The target is the plasmid mobilization relaxosome protein MobC, from the Terrabacteria group, or possibly one domain of it: MDKKIKRVQFRLYDEEVETAERMEEEYQWSSNHLAKFIFLNMKEPQPKEERDHLKEMNRQVGAIGNNLNQIARRINSMDTFLPSEKKEIINLLKDIRNDTRLLAEKKPLEDDKENITYKLKTNI

The starting design is a 67-residue minibinder: DEELREALRASFPLLFRLYEILERGAERYRAGNGGDEIEEMAELVESIMRNYITLMRDFDAEARRRQ

The predicted pose of the binder on its target:
């Protein structure tokens, strides 16, 4: 009878060791037994591809939000707009509109988002 | 999952405030003072808001499928 065996090993550090020792005492099981029990009885995590996609979307939404905030601060502090400032802001908003459209359509963005704080500062 | 929804939700009040600022700015800069360009900015922000609403609906629909 052939058995498939998979060995899983990991290291615990600092407070993780303290957590493991507390659980061993509380449940009267070894950490290895606890890990196996939890692994077999936990709800499966999302597939890696889906997790990576969601993580990337979250990063991109955060970056877009930061860029929108910088645009809002600049607009709110202005008494008047210079022609170059209006053109720059329009172009940045068009980029953000396009990025949010691609995200809404579940399409990949072309490249890493550029931090527009640099652009806003250097145009003046 | 919940982090993405919170990020989207947190951005919407900013977008609404920005839209209101640009609408008021368009009135202030009328008659060749660049009001048309400021109105274009407001329309772009509105389009961004629509994209965020679509994202939030799609995210909620995906969360239901996992239940």
């Amino acid at each position: 009878m052939d058995k498939k065996i998979k060995r899983v090993q990991f290291r615990l550090y600092d407070e993780e060791v303290e957590t493991a020792e507390r659980m061993e005492e509380e449940y009267q099981w070894s950490s290895n037994h606890l890990a196996k029990f939890i692994f077999l009885n936990m709800k499966e995590p999302q597939p890696k591809e889906e997790r990576d996609h969601l993580k990337e979307m979250n990063r991109q939404v955060g970056a877009i939000g930061n860029n929108l905030n910088q645009i809002a601060r600049r607009i709110n502090s202005m008494d008047t707009f210079l022609p170059s400032e209006k053109k720059e802001i329009i172009n940045l908003l068009k980029d953000i509109r396009n990025d949010t459209r691609l995200l809404a359509e579940k399409k990949p963005l072309e490249d890493d988002k550029e931090n527009i704080t640099y652009k806003l500062k250097t145009n003046i | 999952d919940e982090e993405l929804r919170e990020a989207l939700r947190a951005s919407f009040p900013l977008l609404f405030r920005l839209y209101e600022i640009l609408e008021r700015g368009a009135e202030r800069y009328r008659a060749g003072n660049g009001g048309d360009e400021i109105e274009e900015m407001a329309e772009l922000v509105e389009s961004i808001m629509r994209n965020y609403i679509t994202l939030m609906r799609d995210f909620d629909a995906e969360a239901r499928r996992r239940q």

The site is mostly helical. The binder's first helix lies along target V61, L68, A72 and I75. Its second follows target I90, L93, T100 and A104, with binder E37 and E40 forming salt bridges to target K86 and K94. All structures and outcomes here are computed rather than measured, and real binding may differ. Each trial makes substitutions in the working design, the best binder so far.

## Trial 1: A7R and L55M

Binder A7 only brushes target N58 and V61, while L55 rests on target L103 and A104. By the model's reckoning, the A7R/L55M variant is a stronger binder than the starting design, and it becomes the working design.

M55 keeps leucine's partners and adds target M57, whereas R7 finds no steady contact. Methionine's longer, flexible side chain probably helps by bridging two stretches of the target, though neither substitution is tested alone.

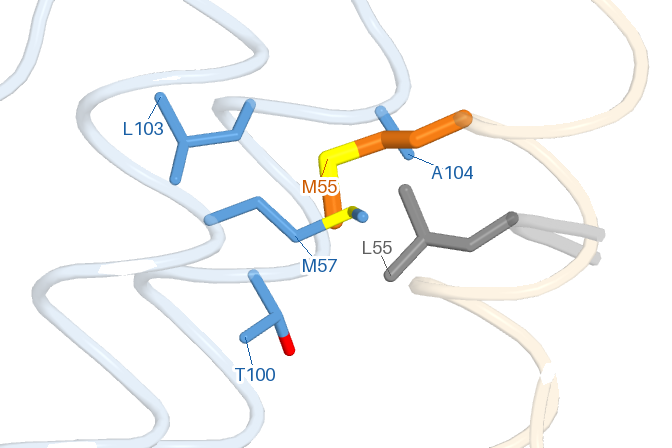
L55M beside target M57, T100, L103 and A104, with the old side chain gray, the new one orange and target residues blue. Each close-up shows one of several predicted models, with close polar atoms joined by dashes; only those that persist from model to model count as bonds in the text.

## Trial 2: G25I and M41W

Binder G25 grazes target I75, and M41 sits among target K86, I89, I90 and L93. On this prediction, G25I with M41W would make binding much weaker, so both are dropped.

I25 meets target I75 and W41 adds target F81, but the binder shifts and its E37 loses the salt bridge to target K86. The added bulk may displace an already fitted surface.

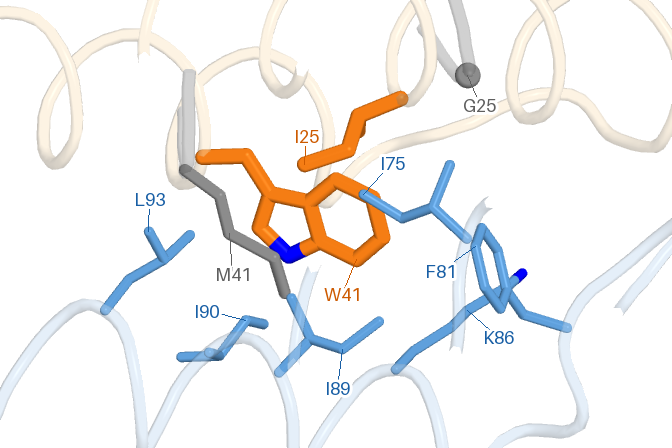
M41W and G25I near target I75, F81, K86 and L93, with the old binder laid onto the new pose.

## Trial 3: L22I and L44I

Binder L22 touches target I75, and L44 lies against target I90, L93, K94 and R97. Versus the working design, L22I/L44I is predicted to bind far worse and is set aside.

The model cannot place this variant with confidence, so contacts offer no explanation. Isoleucine branches closer to the backbone than leucine, which may suit these helical positions poorly.

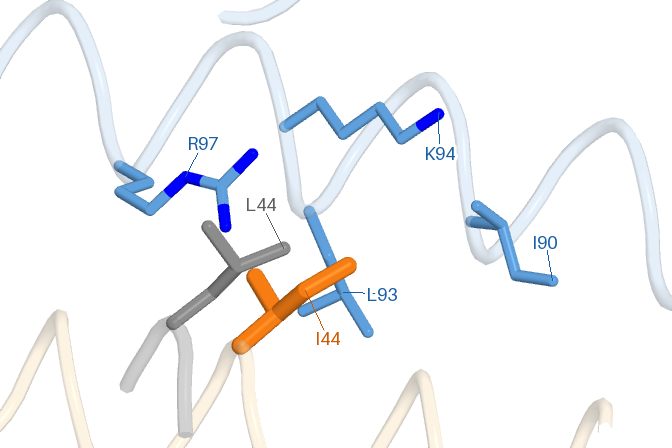
L44I with target I90, L93, K94 and R97.

## Trial 4: R28M and Y52N

Binder R28 contacts target M78, while Y52 spans target M57, V61 and T100. With R28M and Y52N, the predicted affinity falls, and the working design stands.

M28 has no stable partner, N52 scarcely reaches target T100, and the binder moves. Losing the broad aromatic surface at position 52 is a plausible cause.

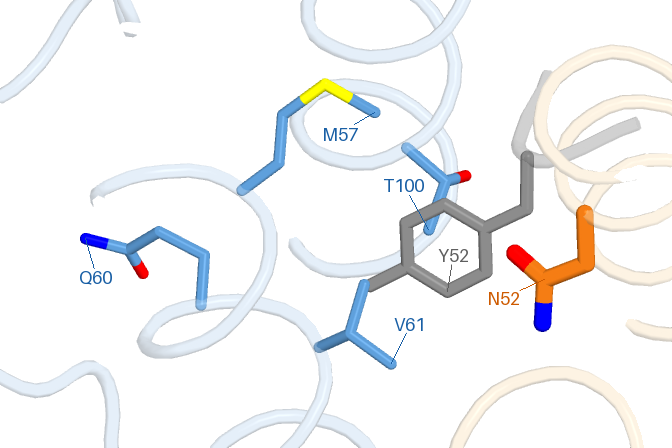
Y52N with target M57, Q60, V61 and T100.

## Trial 5: Y52L and T54Y

Binder Y52 again starts against target M57, V61 and T100, and T54 sits on target A104. By the model's reckoning, Y52L/T54Y is a weaker binder, and it is not kept.

In a shifted pose, L52 and Y54 only skim target T100 and A104, respectively. Leucine loses the same contacts as asparagine, suggesting that position 52 needs reach as well as hydrophobicity.

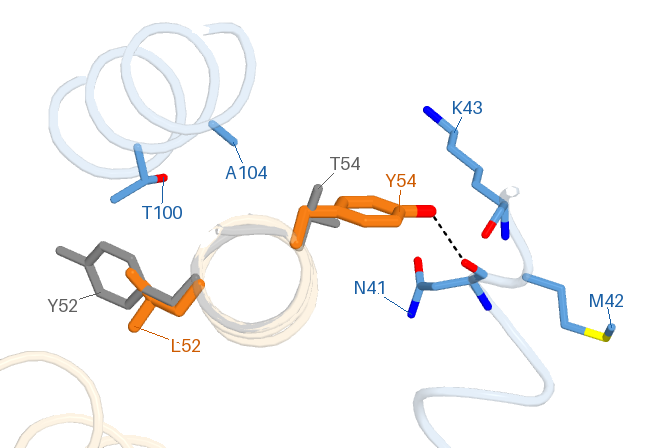
Y52L and T54Y near target K43, T100 and A104, with the old binder laid onto the new pose.

## Trial 6: E37D, I38T and Q67F

Binder E37 lies against target I90 and forms a salt bridge with target K86. Binder I38 and Q67 lightly touch target F81 and K43, respectively. On this prediction, the three substitutions would weaken binding, so none is retained.

The binder docks differently, with D37 on target M78, T38 making only glancing contacts and F67 no steady ones. Aspartate keeps the charge but may be too short to preserve the original pairing.

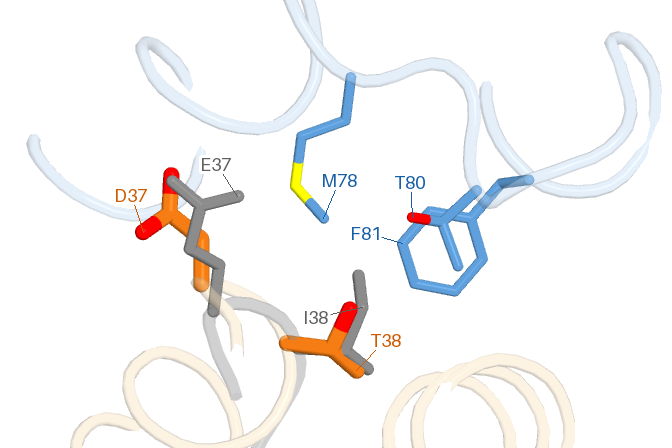
E37D and I38T near target M78, T80 and F81, with the old binder laid onto the new pose.

## Trial 7: F12E and I38V

Binder F12 covers target M57 and V61, while I38 just reaches target F81. Versus the working design, F12E/I38V is expected to bind worse and is discarded.

Neither new residue holds a contact, and binder M55 and F59 lose target M57 and L54, respectively. Replacing a ring with a charge probably loosens this hydrophobic cluster.

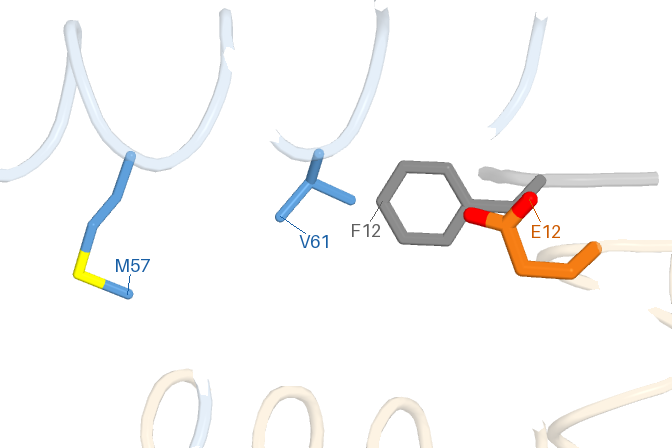
F12E with target M57 and V61.

## Trial 8: I38Y, F59V and E62I

Binder I38 grazes target F81, F59 rests on target Q46 and L54, and E62 sits near the like-charged target E50. With I38Y, F59V and E62I, the computed affinity rises, and all three enter the working design.

The pose adjusts: Y38 settles against target F81, I62 takes over target L54, and V59 only brushes target M57. Aromatic packing and relief of charge repulsion may outweigh the loss of some first-helix contacts, but the contributions cannot be separated.

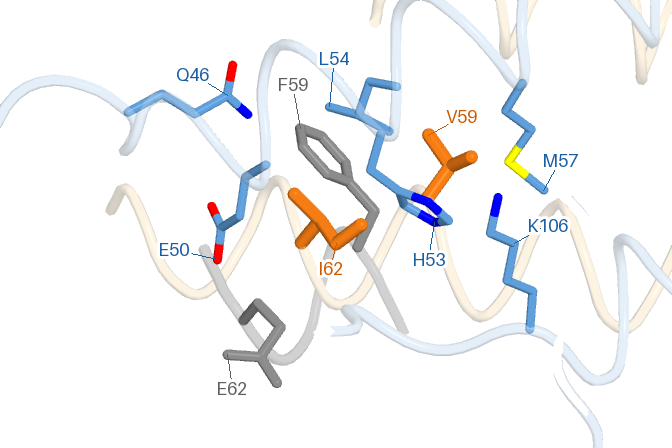
F59V and E62I with target Q46, E50, L54 and M57.

## Trial 9: L18F, D58E and R66Y

Binder L18 sits on target A72. Binder D58 barely reaches target A104 and K106, and R66 skims target K43. By the model's reckoning, this variant is a weaker binder, so the working design is unchanged.

F18 moves to target I75 and L93, E58 forms a salt bridge with target K106, and Y66 hydrogen-bonds to target E50. These attractive-looking contacts do not explain the result.

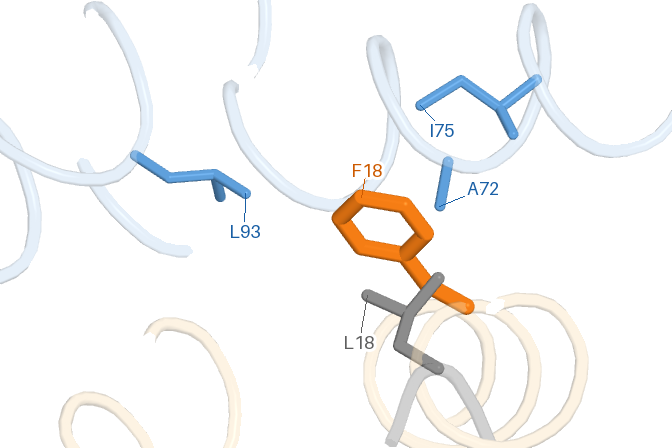
L18F with target A72, I75 and L93.

## Trial 10: N51D and M55L

Binder N51 hydrogen-bonds to target T100 and the backbone of target R97. Binder M55 contacts target M57, T100, L103 and A104. On this prediction, N51D with M55L would make binding weaker, and neither is kept.

D51 gains a salt bridge to target R101 but loses the bond to target R97, while L55 lets go of target M57 and T100. The new charge pair apparently cannot make up for losing the amide donor and methionine's reach.

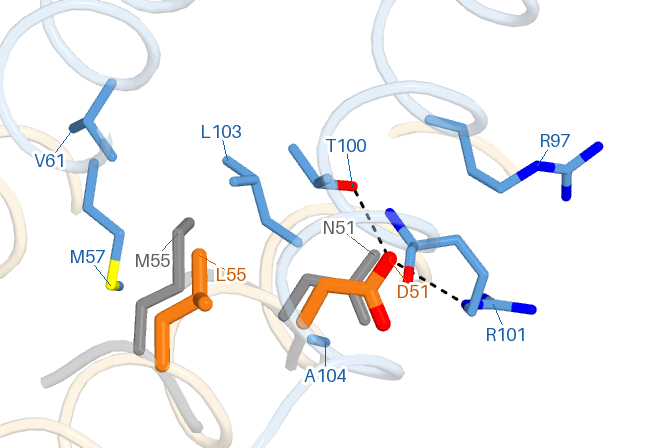
N51D and M55L with target M57, R97, T100, R101 and L103.

## Trial 11: L18F and L22F

Binder L18 contacts target A72, and L22 now only grazes target I75. Versus the working design, L18F/L22F is predicted to bind about equally well, so the leucines stay.

F18 spreads over target L68, I71, A72 and I75, and F22 also meets target I75 as the binder shifts. This pair of rings seems tolerated, but the extra contact brings no clear gain.

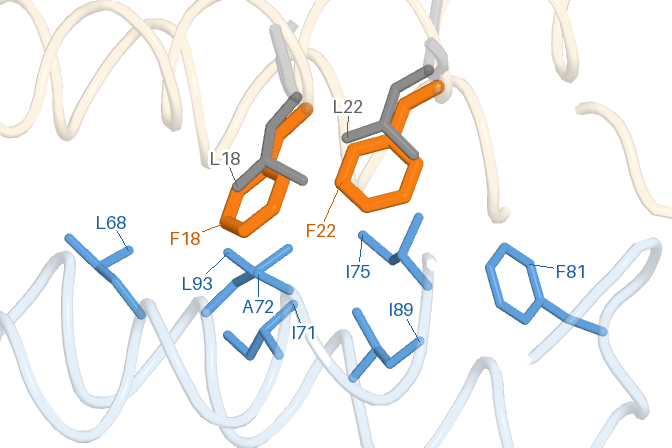
L18F and L22F with target L68, I71, A72 and I75.

## Trial 12: E37K, I48V and M55A

Binder E37 pairs with target K86, I48 lies on target I96 and R97, and M55 reaches from target M57 to target A104. With E37K, I48V and M55A, the modelled affinity falls sharply, and all are dropped.

The binder slides, putting K37 on target M78 and V48 on target I64 and N67, with A55 hardly touching. Reversing a charge while shrinking two hydrophobic side chains likely removes anchors along the second helix.

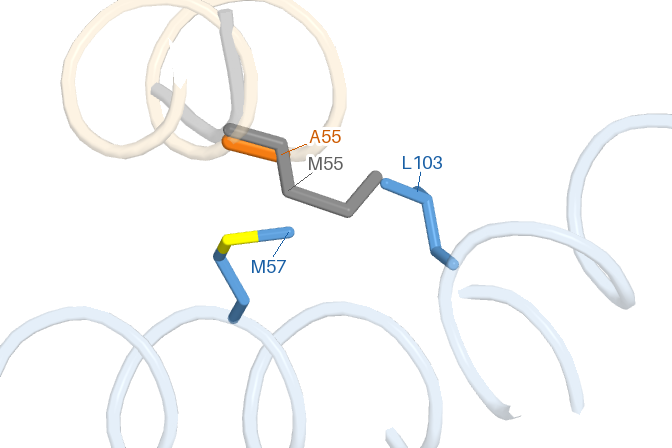
M55A near target M57 and L103, with the old binder laid onto the new pose.

## Trial 13: R17Y, I21M and I62V

Binder R17 and I21 both brush target N76, while I62 rests on target L54. By the model's reckoning, R17Y/I21M/I62V is a weaker binder and is passed over.

Y17 hydrogen-bonds to target N76 and M21 lies along target A72, I75 and N76. However, the pose shifts and V62 trades target L54 for target P108, which may cost more than the first helix gains.

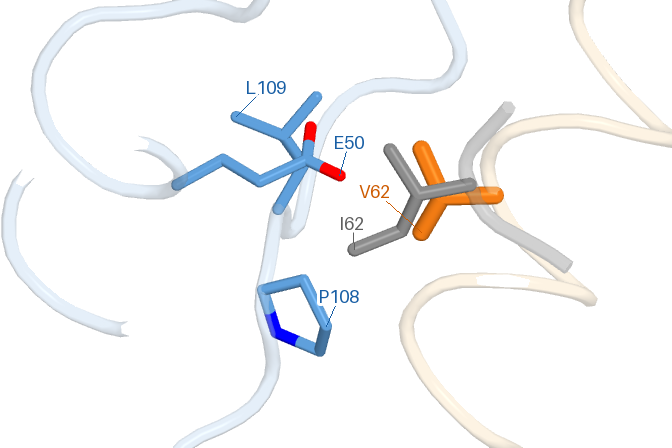
I62V near target E50, P108 and L109, with the old binder laid onto the new pose.

## Trial 14: M41F and L44Y

Binder M41 fits among target K86, I89, I90 and L93, and L44 meets target L93, K94 and R97. On this prediction, M41F with L44Y would weaken binding, so the working design stands.

Both side chains leave target L93 and now meet target I71 in a shifted pose. The rings may be too bulky for the original fit.

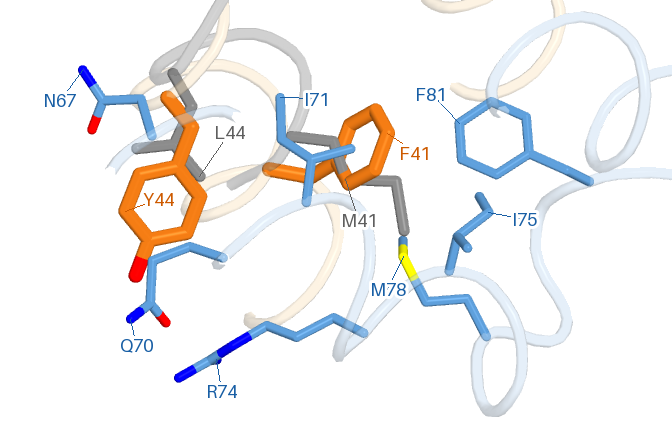
M41F and L44Y near target N67, I71, I75 and F81, with the old binder laid onto the new pose.

## Trial 15: L44Y and I48F

Binder L44 and I48, a helical turn apart, together cover target L93, K94, I96 and R97. Versus the working design, L44Y/I48F is expected to bind far worse and is rejected.

No reliable arrangement of the complex emerges. Crowding at the centre of the interface is possible, but there are no contacts to confirm it.

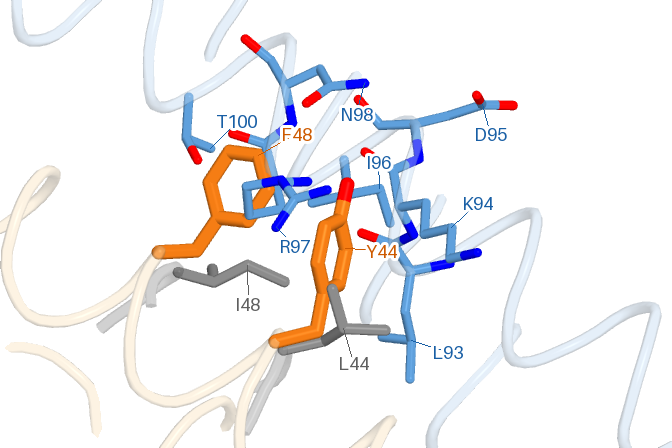
I48F and L44Y near target L93, K94, I96 and R97, with the variant laid onto the earlier design's pose.

## Trial 16: R7N, M41L and T54I

Binder R7 now hydrogen-bonds to the side chain and backbone of target N58 and touches target G62. Binder M41 contacts target K86, I89, I90 and L93, and T54 meets target A104. With these substitutions, the predicted affinity falls, and none is kept.

N7 retains only the side-chain bond, L41 exchanges target K86 and L93 for target F81, and I54 stays on target A104. Shorter reach at position 7 or 41 could be responsible.

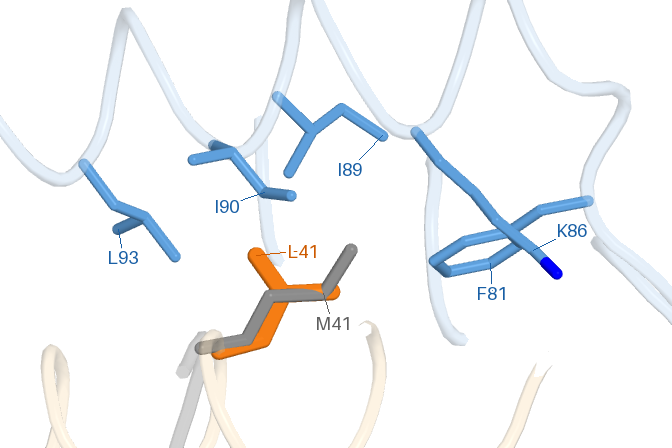
M41L with target F81, K86, I89, I90 and L93.

## Trial 17: N51F and R66T

Binder N51 hydrogen-bonds to target R97 and T100, while R66 grazes target K43. By the model's reckoning, N51F/R66T is a much weaker binder and is discarded.

The binder moves, carrying F51 to target Q60, A63 and I64, and T66 has no lasting contact. Phenylalanine's side chain cannot make the hydrogen bonds that probably hold this helix in register.

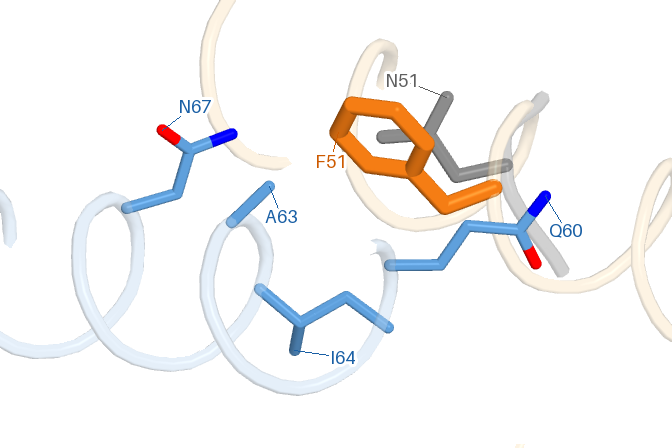
N51F near target Q60, A63, I64 and N67, with the old binder laid onto the new pose.

## The resulting design

The best design comes from trial 8 and carries A7R, I38Y, L55M, F59V and E62I: DEELRERLRASFPLLFRLYEILERGAERYRAGNGGDEYEEMAELVESIMRNYITMMRDVDAIARRRQ

It is predicted to bind far better than the starting design, and its interface is modelled with confidence.

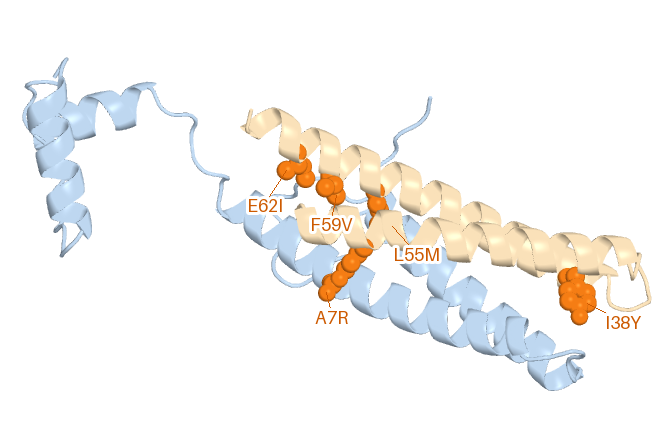
The final complex, with the target pale blue, the binder pale orange and the side chains that differ from the start as orange spheres.

## What the predictions favor

Because every trial combines substitutions, the preferences at single positions are inferences. The binder's second helix carries most of the interface. At its centre, the predictions favor the nonaromatic hydrophobic side chains M41, L44 and I48 against the target surface around L93 and I96. Alongside them, they favor binder E37 paired with target K86, and the amide of binder N51 bonded to target R97 and T100.

Further out, they favor reach: aromatic residues at binder positions 38 and 52, by target F81 and T100, and methionine at 55 to span target M57 and L103. Isoleucine at binder position 62 suits target L54. On the first helix, leucines cover target V61, L68 and A72, while binder R7 supplies hydrogen bonds to target N58.

The predictions argue against rings at binder positions 41, 44, 48 and 51, shorter side chains at 37, 52 and 55, and like charges facing target K86 or E50. Added contacts are a poor guide when they pull the second helix away from these anchors.